# Shaping an antibody to the loops of a Rieske protein

How does an antibody grip a surface made mostly of loops? Glycine, proline and cysteine offer little side chain to hold, while exposed backbone and polar groups need partners once water is displaced. That is the problem posed by the Rieske iron-sulfur subunit of the Streptomyces cytochrome bc1 complex.

Target sequence, possibly a single domain: MVVTQPTAGEFKAFSAVCTHQGCLVNKVADGTIDCPCHGSKYRIADGSVAHGPATRPLPAEEIIVSGESITLA

Starting antibody Fv: VH: EVQLVQSGAEVKKPGASVKVSCKASGFTFTYLFMHWVRQRPGQGLEWIGWINPYNGYTMFDPKFQGKARITVDASISTAYLELSRLRSDDTAVYYCSRPGLDYWGQGTLVTVSS VL: AVVMTQTPLSLPVTLGQPASISCKSSQSLVYGDRPAFVNWFQQRPGQSPKRLIYLASNRDSGVPDRFSGSGSGTDFTLKISRVEAEDLGVYYCWQDLDDPLTFGQGTKLEIK

Predicted structure:
Amino acid sequence: MVVTQPTAGEFKAFSAVCTHQGCLVNKVADGTIDCPCHGSKYRIADGSVAHGPATRPLPAEEIIVSGESITLA
Amino acid sequence: EVQLVQSGAEVKKPGASVKVSCKASGFTFTYLFMHWVRQRPGQGLEWIGWINPYNGYTMFDPKFQGKARITVDASISTAYLELSRLRSDDTAVYYCSRPGLDYWGQGTLVTVSS
Amino acid sequence: AVVMTQTPLSLPVTLGQPASISCKSSQSLVYGDRPAFVNWFQQRPGQSPKRLIYLASNRDSGVPDRFSGSGSGTDFTLKISRVEAEDLGVYYCWQDLDDPLTFGQGTKLEIK
């Protein structure tokens, strides 16, 4: 799971498994979630593909934000 | 150290099914797709498909759609390839591999003969 | 599906001499400004394939520097600068830009 904060206090979560060939994403920077294997990038707001070669978005994960804790629903 | 350890060789009759296992260690099983590839005697390599162990999604080469089924048991870090309605031309070594095909299991020979 | 075509299919060589294997794809393997998504295996007799080169030209860990990959677009080459006895086996190119992953037919490297 990768957790992002697209706007202050708003948290989103996505699968960390790249949809191209199944590598683990390894970086969240500059508005994207980045996969190191082939250079796919996904938008932090909704997991949509920002740069290929991936063509499918990262699946969203449901989370519970409680105080300082974030857990899967 | 990464290991992909596959189940042993199988001998089957035409029309039967077979289920090959691939047990992973040395990395987090649910973080990477598992790919399956076969190599028929004296022939090159054929990609069968992948599974995302996190959510169970699969993708197949069209020629294996309906022939192959890929599943996982994440509790034991194991992927499975099941082939149905076996024919003699399904005789091959079947390999599991990680993304980028950077590490391969030792292979499982499946022999289909009458 | 992307067709990968290797030449030659059989390559007899003398130890210490160079070897070169060609791989052509039916469509471009370049995406944007990234390296081409072509890769190379070595398969020694009785063994699983071992990746040598990924993203056209990057050697995997532990692969000797006598192996090099090059090319762009649809034309790719694996070179061995000085063939050693341990290099005996079959070499495959393959692409991982698109599903299904597809492989060349293999080139059998034989020592004369």
């Amino acid at each position: 799971m990768v957790v992002t904060q697209p706007t202050a206090g708003e948290f989103k979560a996505f699968s960390a498994v790249c949809t191209h060939q199944g590598c683990l994403v390894n970086k969240v920077a500059d508005g994207t979630i980045d996969c190191p294997c082939h250079g796919s990038k996904y938008r932090i707001a909704d997991g949509s593909v920002a740069h290929g070669p991936a063509t499918r978005p990262l699946p969203a994960e449901e989370i519970i934000v409680s105080g300082e804790s974030i857990t899967l629903a | 150290e990464v290991q992909l350890v596959q189940s042993g060789a199988e001998v089957k009759k035409p029309g039967a099914s077979v289920k090959v296992s691939c047990k992973a260690s040395g990395f987090t099983f649910t973080y990477l797709f598992m790919h399956w590839v076969r190599q028929r005697p004296g022939q090159g390599l054929e990609w069968i498909g992948w599974i995302n162990p996190y959510n169970g999604y699969t993708m197949f080469d069209p020629k294996f759609q309906g022939k192959a089924r890929i599943t996982v048991d994440a509790s034991i870090s194991t992927a499975y390839l099941e082939l149905s309605r076996l024919r003699s031309d399904d005789t091959a070594v079947y390999y599991c591999s990680r993304p980028g095909l950077d590490y391969w299991g030792q292979g499982t020979l499946v022999t289909v003969s009458s | 599906a992307v067709v990968m075509t290797q030449t030659p299919l059989s390559l007899p060589v003398t130890l210490g001499q160079p070897a070169s294997i060609s791989c052509k794809s039916s469509q471009s393997l370049v995406y944007g400004d990234r390296p081409a998504f072509v890769n190379w295996f070595q398969q020694r007799p009785g063994q699983s394939p071992k990746r040598l080169i990924y993203l056209a030209s990057n050697r995997d860990s532990g692969v000797p520097d006598r192996f090099s990959g090059s090319g762009s677009g649809t034309d790719f080459t694996l070179k061995i600068s000085r063939v050693e006895a341990e290099d005996l086996g079959v070499y495959y190119c393959w692409q991982d830009l698109d599903d299904p992953l597809t492989f060349g037919q293999g080139t059998k490297l034989e020592i004369k």

All structures and effects here are computed predictions, judged at the interface, and none is measured. Numbering runs sequentially along each chain. Antibody residues are marked heavy or light, and unmarked residues are the target's.

## CDR-H1, CDR-L1 and their neighbours

Could heavy L32Y with light R34F boost binding? Prediction: yes, it likely does.

In CDR-H1, heavy Tyr32 rests on Leu24, whereas the leucine touched Cys23. In CDR-L1, the arginine reached only Gly39, but light Phe34 also covers Cys37 and His38. Broader nonpolar packing may explain the gain, though neither replacement is isolated. Both enter the running best.

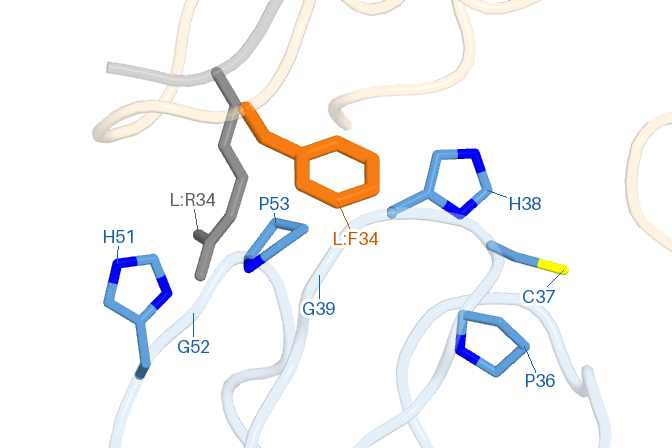
Light R34F near the target's Cys37, His38 and Gly39, with the old side chain gray, the new one orange and target residues blue. In every panel, a dashed line is a polar contact in that particular model; the discussion ignores those that don't recur across predictions.

Can I order heavy F33D with light D96N without risking binding? Prediction: no, binding likely drops sharply.

Heavy Phe33 lies across Val17, Thr19, Gln21 and Gly22, and light Asp96 in CDR-L3 hydrogen-bonds to His38. The variant has no reliable pose. Trading a ring for a charge and neutralizing a histidine's partner could each be costly.

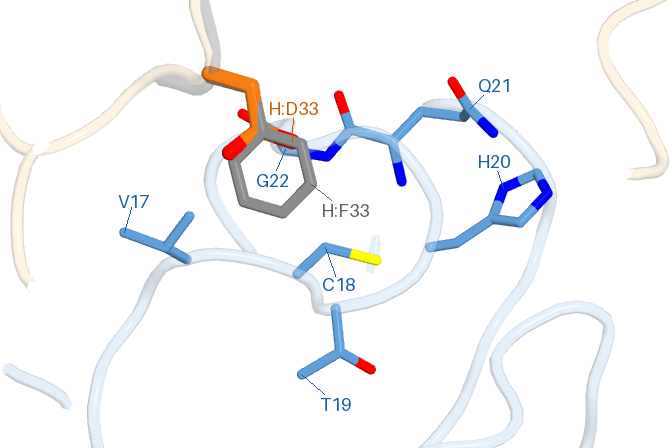
Heavy F33D, laid onto the earlier design's pose, beside target residues Val17 to Gly22.

How does heavy Y32W look for binding? Prediction: poor, as binding deteriorates.

The tyrosine packs on Leu24, but with tryptophan the model cannot place the antibody with confidence. The double ring may be too bulky here.

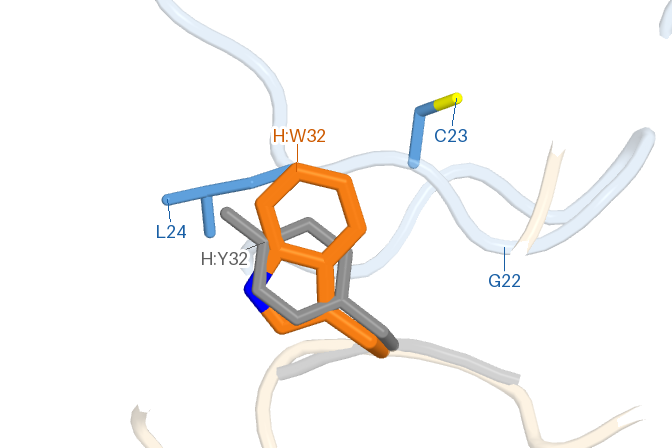
Heavy Y32W near the target's Gly22, Cys23 and Leu24.

Could heavy Y54K with heavy P99S strengthen binding? Prediction: no, it likely weakens it.

Heavy Tyr54 in CDR-H2 touches Ser15 and hydrogen-bonds to Glu61, while heavy Pro99 in CDR-H3 sits against Gln21 and Gly22. Lysine could in principle pair with Glu61, but no dependable pose emerges, leaving the cause unclear.

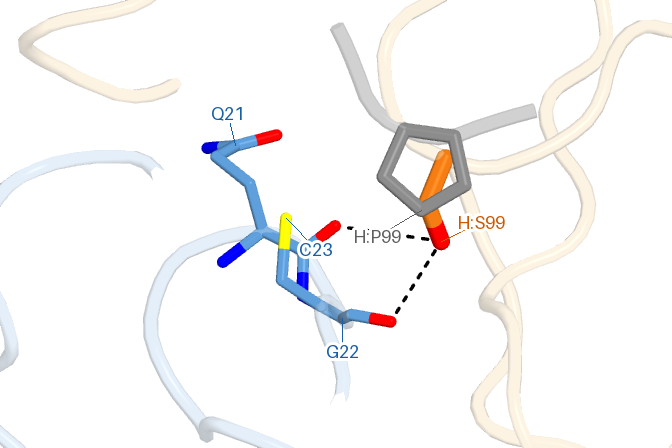
Heavy P99S beside the target's Gln21, Gly22 and Cys23.

Can I order light Y31F with light F34I and keep binding? Prediction: no, binding likely falls steeply.

Light Tyr31 covers His51, Gly52 and Pro53 and hydrogen-bonds to the Gly52 backbone. Phenylalanine lacks the hydroxyl for that bond, and branched isoleucine may fit Cys37 to Gly39 poorly. The pose is too uncertain to tell.

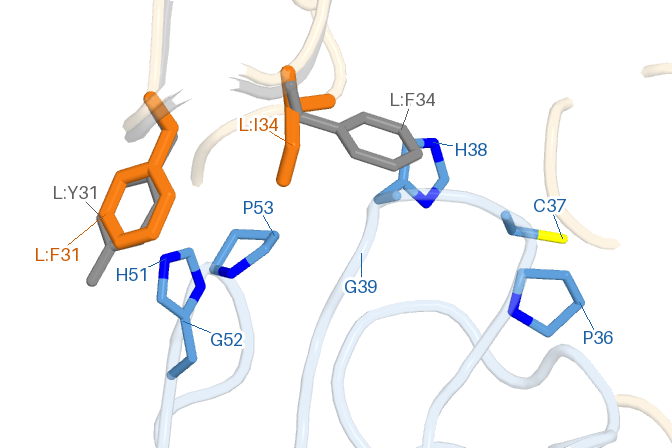
Light F34I and Y31F near target residues Pro36 to Gly39 and His51 to Pro53.

How does heavy Y32L with heavy F33Y look? Prediction: unfavorable, with weaker binding.

Heavy Leu32 returns from Leu24 to Cys23. Heavy Tyr33 keeps the backbone hydrogen bond to Gly22 but loses Thr19, and heavy Tyr54 leaves Ser15. The added hydroxyl may disturb the fit, though the reversion could also contribute.

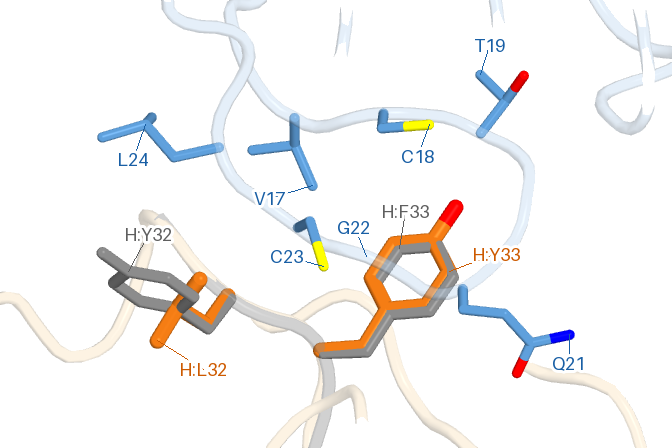
Heavy F33Y and Y32L near the target's Val17, Thr19, Gly22, Cys23 and Leu24.

Could heavy F33H with light F34R improve binding? Prediction: no, it likely reduces binding greatly.

The phenylalanines cover the Val17 to Gly22 loop and the Cys37 to Gly39 stretch, respectively. Making both positions more polar plausibly sacrifices that packing, and no convincing pose is found.

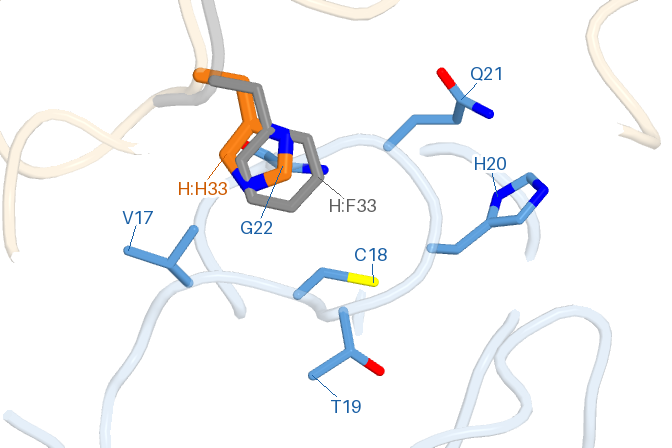
Heavy F33H beside target residues Val17 to Gly22.

## CDR-H3 and the surrounding loops

Can I order heavy Y54R, heavy G100L and light F34M without losing binding? Prediction: yes, binding should improve.

Heavy Arg54 forms a salt bridge with Glu61, replacing tyrosine's packing and hydrogen bond. Heavy Leu100 reaches Cys23, Cys37 and His38, where glycine had no steady contact. Light Met34 retains His38 and Gly39 but gives up Cys37. Charge pairing and new nonpolar packing may outweigh this and the loss of Gln21 contacts by heavy His35 and heavy Pro99. All three carry forward.

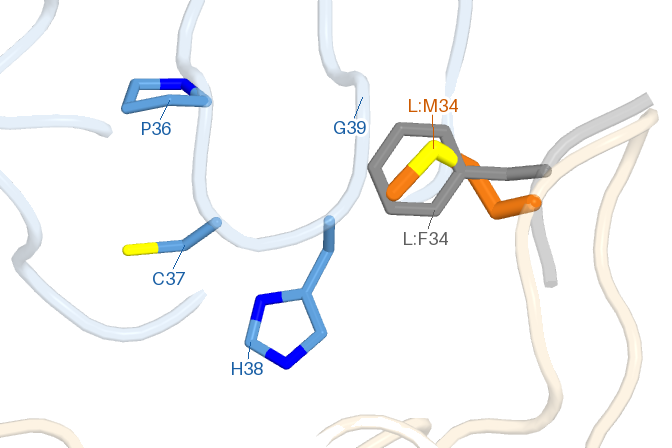
Light F34M beside target residues Pro36 to Gly39.

How does heavy F33T with heavy L100W look? Prediction: very poor, as binding deteriorates badly.

Threonine is probably too small to cover the Val17 to Gly22 loop as phenylalanine does, and tryptophan may crowd leucine's place by Cys23 and Cys37. Without a credible pose, both remain guesses.

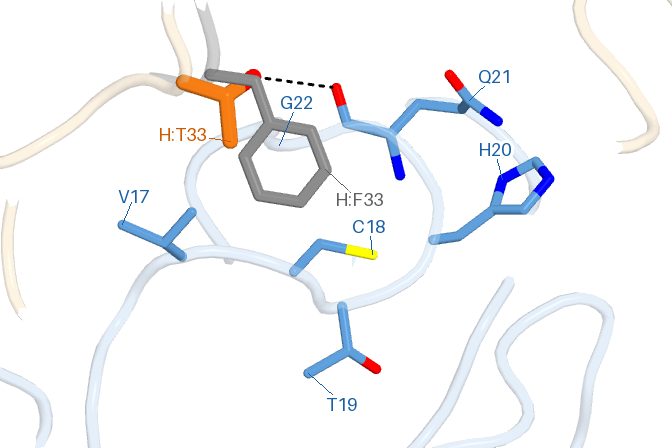
Heavy F33T beside target residues Val17 to Gly22.

Could heavy P99A with light L55M boost binding? Prediction: no, binding likely stays level.

Alanine touches Gly22 as proline did. In CDR-L2, light Met55 packs on His38, which leucine only grazed. However, heavy Leu100 leaves His38, heavy Tyr32 leaves Leu24, and heavy Phe33 loses its backbone bond to Gly22. Gains and losses may cancel, and the running best stands.

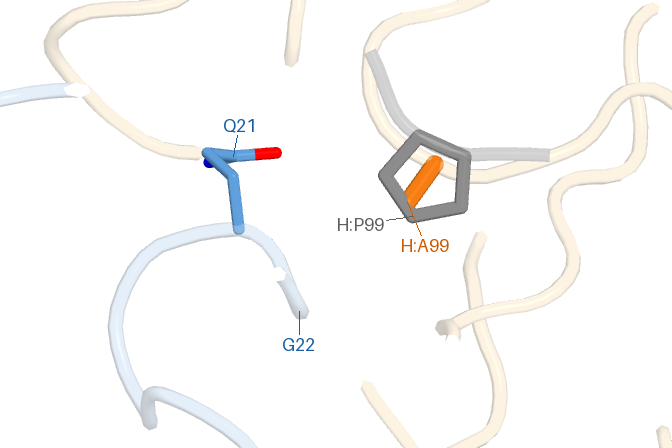
Heavy P99A beside the target's Gln21 and Gly22.

Can I safely order heavy N55D with heavy L100M? Prediction: yes, binding should strengthen.

Heavy Asn55 in CDR-H2 only brushed Pro59, and aspartate makes no lasting contact. Methionine keeps leucine's partners, Cys23, Cys37 and His38. The benefit may be indirect, since heavy His35 and light Asp96 gain hydrogen bonds to Gln21 and heavy Pro99 reaches Cys23. Both replacements are kept.

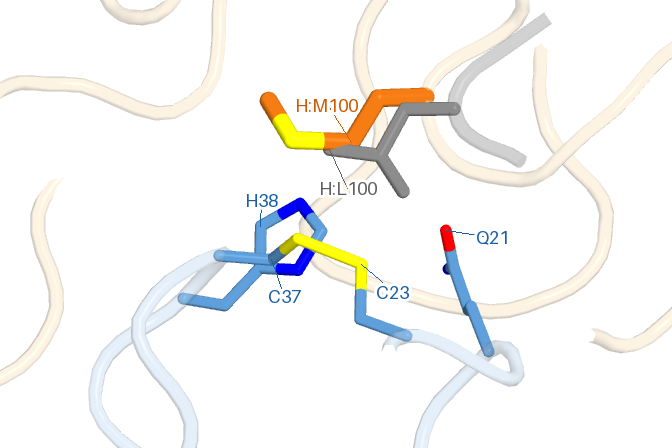
Heavy L100M among the target's Gln21, Cys23, Cys37 and His38.

## Around the target's Gln21 and His38

How does light L55F with light D99K look? Prediction: binding deteriorates severely.

Light Leu55 skims Cys37 and His38, and light Asp99 in CDR-L3 hydrogen-bonds to Gln21. The variant lacks a trustworthy pose, perhaps because the ring crowds its neighbours or the charge reversal disrupts that bond.

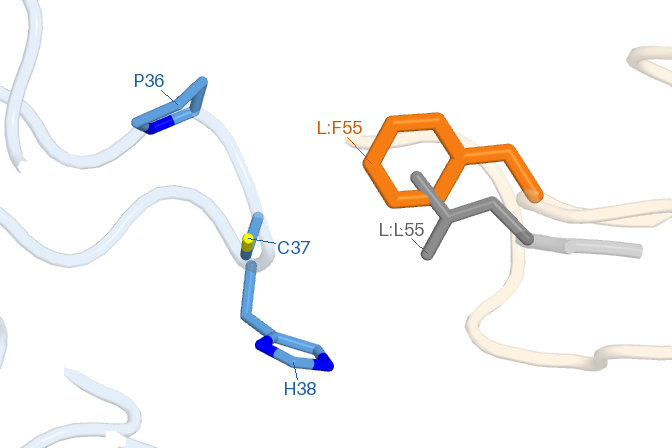
Light L55F near the target's Pro36, Cys37 and His38.

Could heavy Y31K with heavy F33K tighten binding? Prediction: no, it likely loosens it.

Heavy Lys31 in CDR-H1 still touches Leu24. Heavy Lys33 keeps phenylalanine's contacts and adds hydrogen bonds to the backbone of Cys18, Thr19 and His20, while light Asp96 moves a backbone bond from Gln21 to His20. The new bonds may not repay the cost of stripping water from a charge and losing two rings.

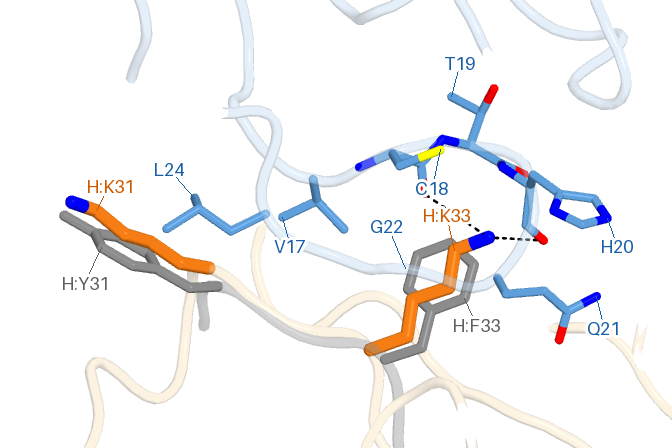
Heavy F33K and Y31K near target residues Val17 to Gly22 and Leu24.

Can I order heavy F33R with light L101P without worry? Prediction: no, binding likely drops a long way.

Arginine puts a charge where phenylalanine covers the Val17 to Gly22 loop. Light Leu101 scarcely meets Gln21, but proline could distort CDR-L3. No firm pose is available to separate these effects.

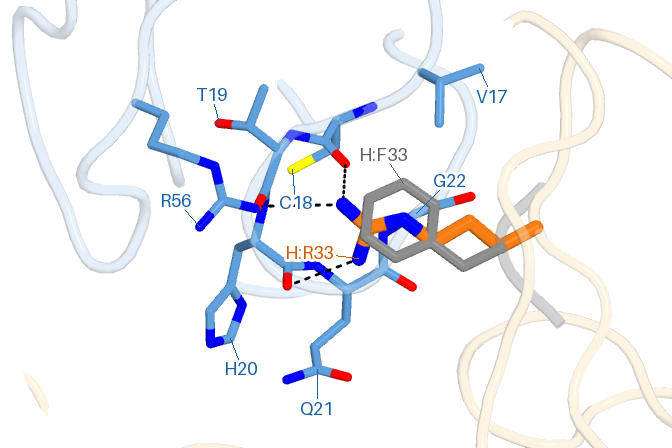
Heavy F33R near target residues Val17 to Gly22 and Arg56.

How does heavy P99S look on its own? Prediction: promising, as binding improves.

Proline packed on Gln21, Gly22 and Cys23. Serine stays against Gly22 and hydrogen-bonds to its backbone, which plausibly suits this exposed loop. Light Asp96 gains contacts with His20 and Gln21, although heavy Tyr32 leaves Leu24 and heavy Phe33 and heavy His35 each lose a hydrogen bond. Serine joins the running best. Its earlier setback may reflect the accompanying heavy Y54K or the different background.

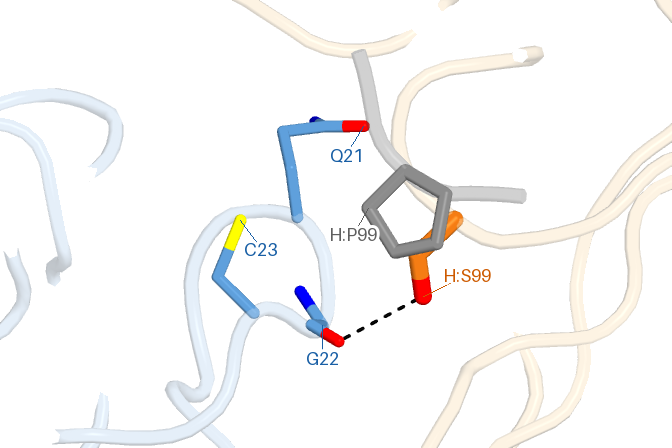
Heavy P99S next to the target's Gln21, Gly22 and Cys23.

## The light-chain loops and CDR-H3

Could light Y31G with light M34K enhance binding? Prediction: no, it likely causes a large loss.

Glycine abandons tyrosine's packing on His51, Gly52 and Pro53, and light Phe37 also loses Pro53. Lysine keeps methionine's contacts with His38 and Gly39 but adds a charge. A new contact between light Leu55 and Cys37 apparently cannot compensate.

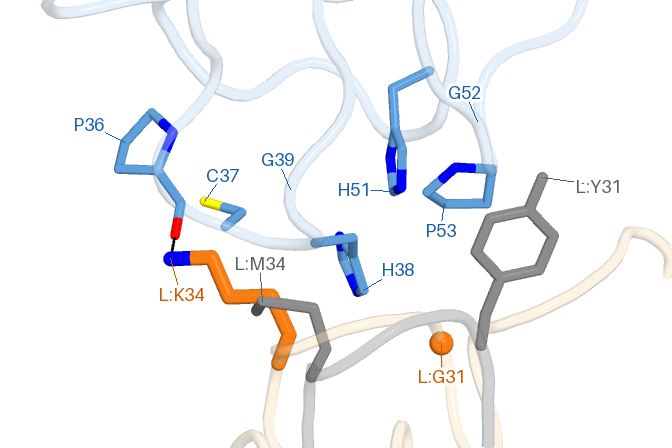
Light M34K and Y31G near target residues Pro36 to Gly39 and His51 to Pro53.

Can I order light L101M and expect binding to hold? Prediction: no, binding likely drops sharply.

Methionine presses on Gln21, which leucine hardly reached. Heavy His35 and heavy Met100 also gain Gln21 contacts, but packing is lost between heavy Ser99 and Gly22, heavy Met100 and Cys23, and light Asp96 and Gln21. The loop may be displaced, though these exchanges do not clearly explain so large a loss.

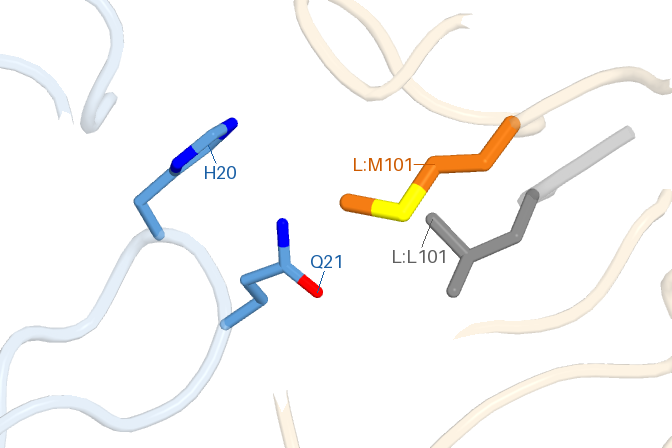
Light L101M beside the target's His20 and Gln21.

How does heavy M100L with light P100A look? Prediction: encouraging, with better binding.

Heavy Leu100 keeps Cys23 and Cys37 but releases His38. Light position 100 has no steady contact before or after, yet removing proline may let CDR-L3 adjust. Light Asp98 and light Asp99 now bond to Gln21 through backbone, replacing the earlier light Asp99 bond, and heavy Phe33 gains His20. Both replacements are kept, with credit unresolved.

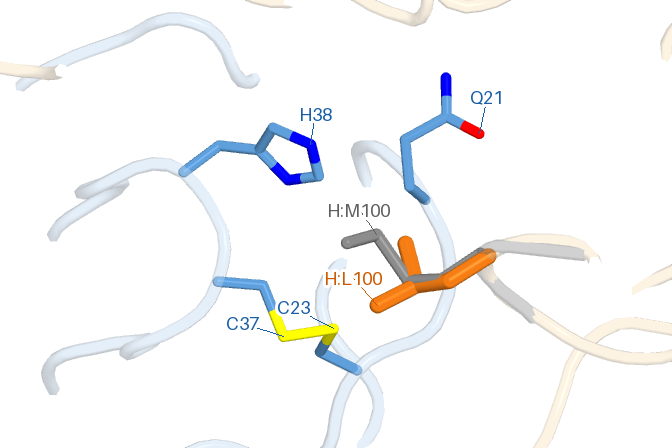
Heavy M100L among the target's Gln21, Cys23, Cys37 and His38.

## What this target wants

That last variant is the overall best, with a confidently modelled interface and far better predicted binding than the start. It carries heavy L32Y, Y54R, N55D, P99S and G100L, and light R34M and P100A.

Final design: VH: EVQLVQSGAEVKKPGASVKVSCKASGFTFTYYFMHWVRQRPGQGLEWIGWINPRDGYTMFDPKFQGKARITVDASISTAYLELSRLRSDDTAVYYCSRSLLDYWGQGTLVTVSS VL: AVVMTQTPLSLPVTLGQPASISCKSSQSLVYGDMPAFVNWFQQRPGQSPKRLIYLASNRDSGVPDRFSGSGSGTDFTLKISRVEAEDLGVYYCWQDLDDALTFGQGTKLEIK

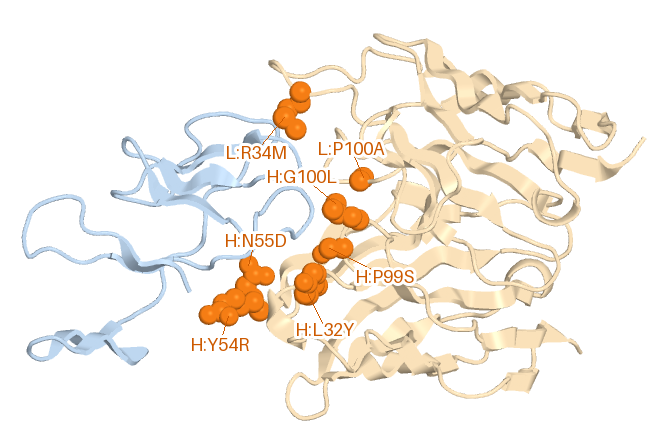
The whole final complex, with the target pale blue, the binder pale orange and side chains that differ from the start as orange spheres.

The predictions favor nonpolar cover on the loops: heavy Phe33 over Val17 to Gly22, leucine or methionine at heavy 100 against Cys23 and Cys37, and methionine or phenylalanine at light 34 by His38 and Gly39. Light Tyr31 and light Phe37 share Pro53, while heavy Tyr31 covers Leu24 and heavy Tyr57 rests on Arg56.

They also favor well-placed polar partners: heavy Ser99 for the backbone of Gln21 and Gly22, heavy Arg54 for Glu61, light Asp96 for His38, and backbone hydrogen bonds linking light residues 96 to 99 with His20 and Gln21.

The clearest replacements to avoid are heavy Y32W and light L101M, each predicted to weaken binding on its own. Every variant that replaces heavy Phe33 or light Tyr31 also fares worse, although always with a second replacement present, so the predictions favor leaving both rings in place.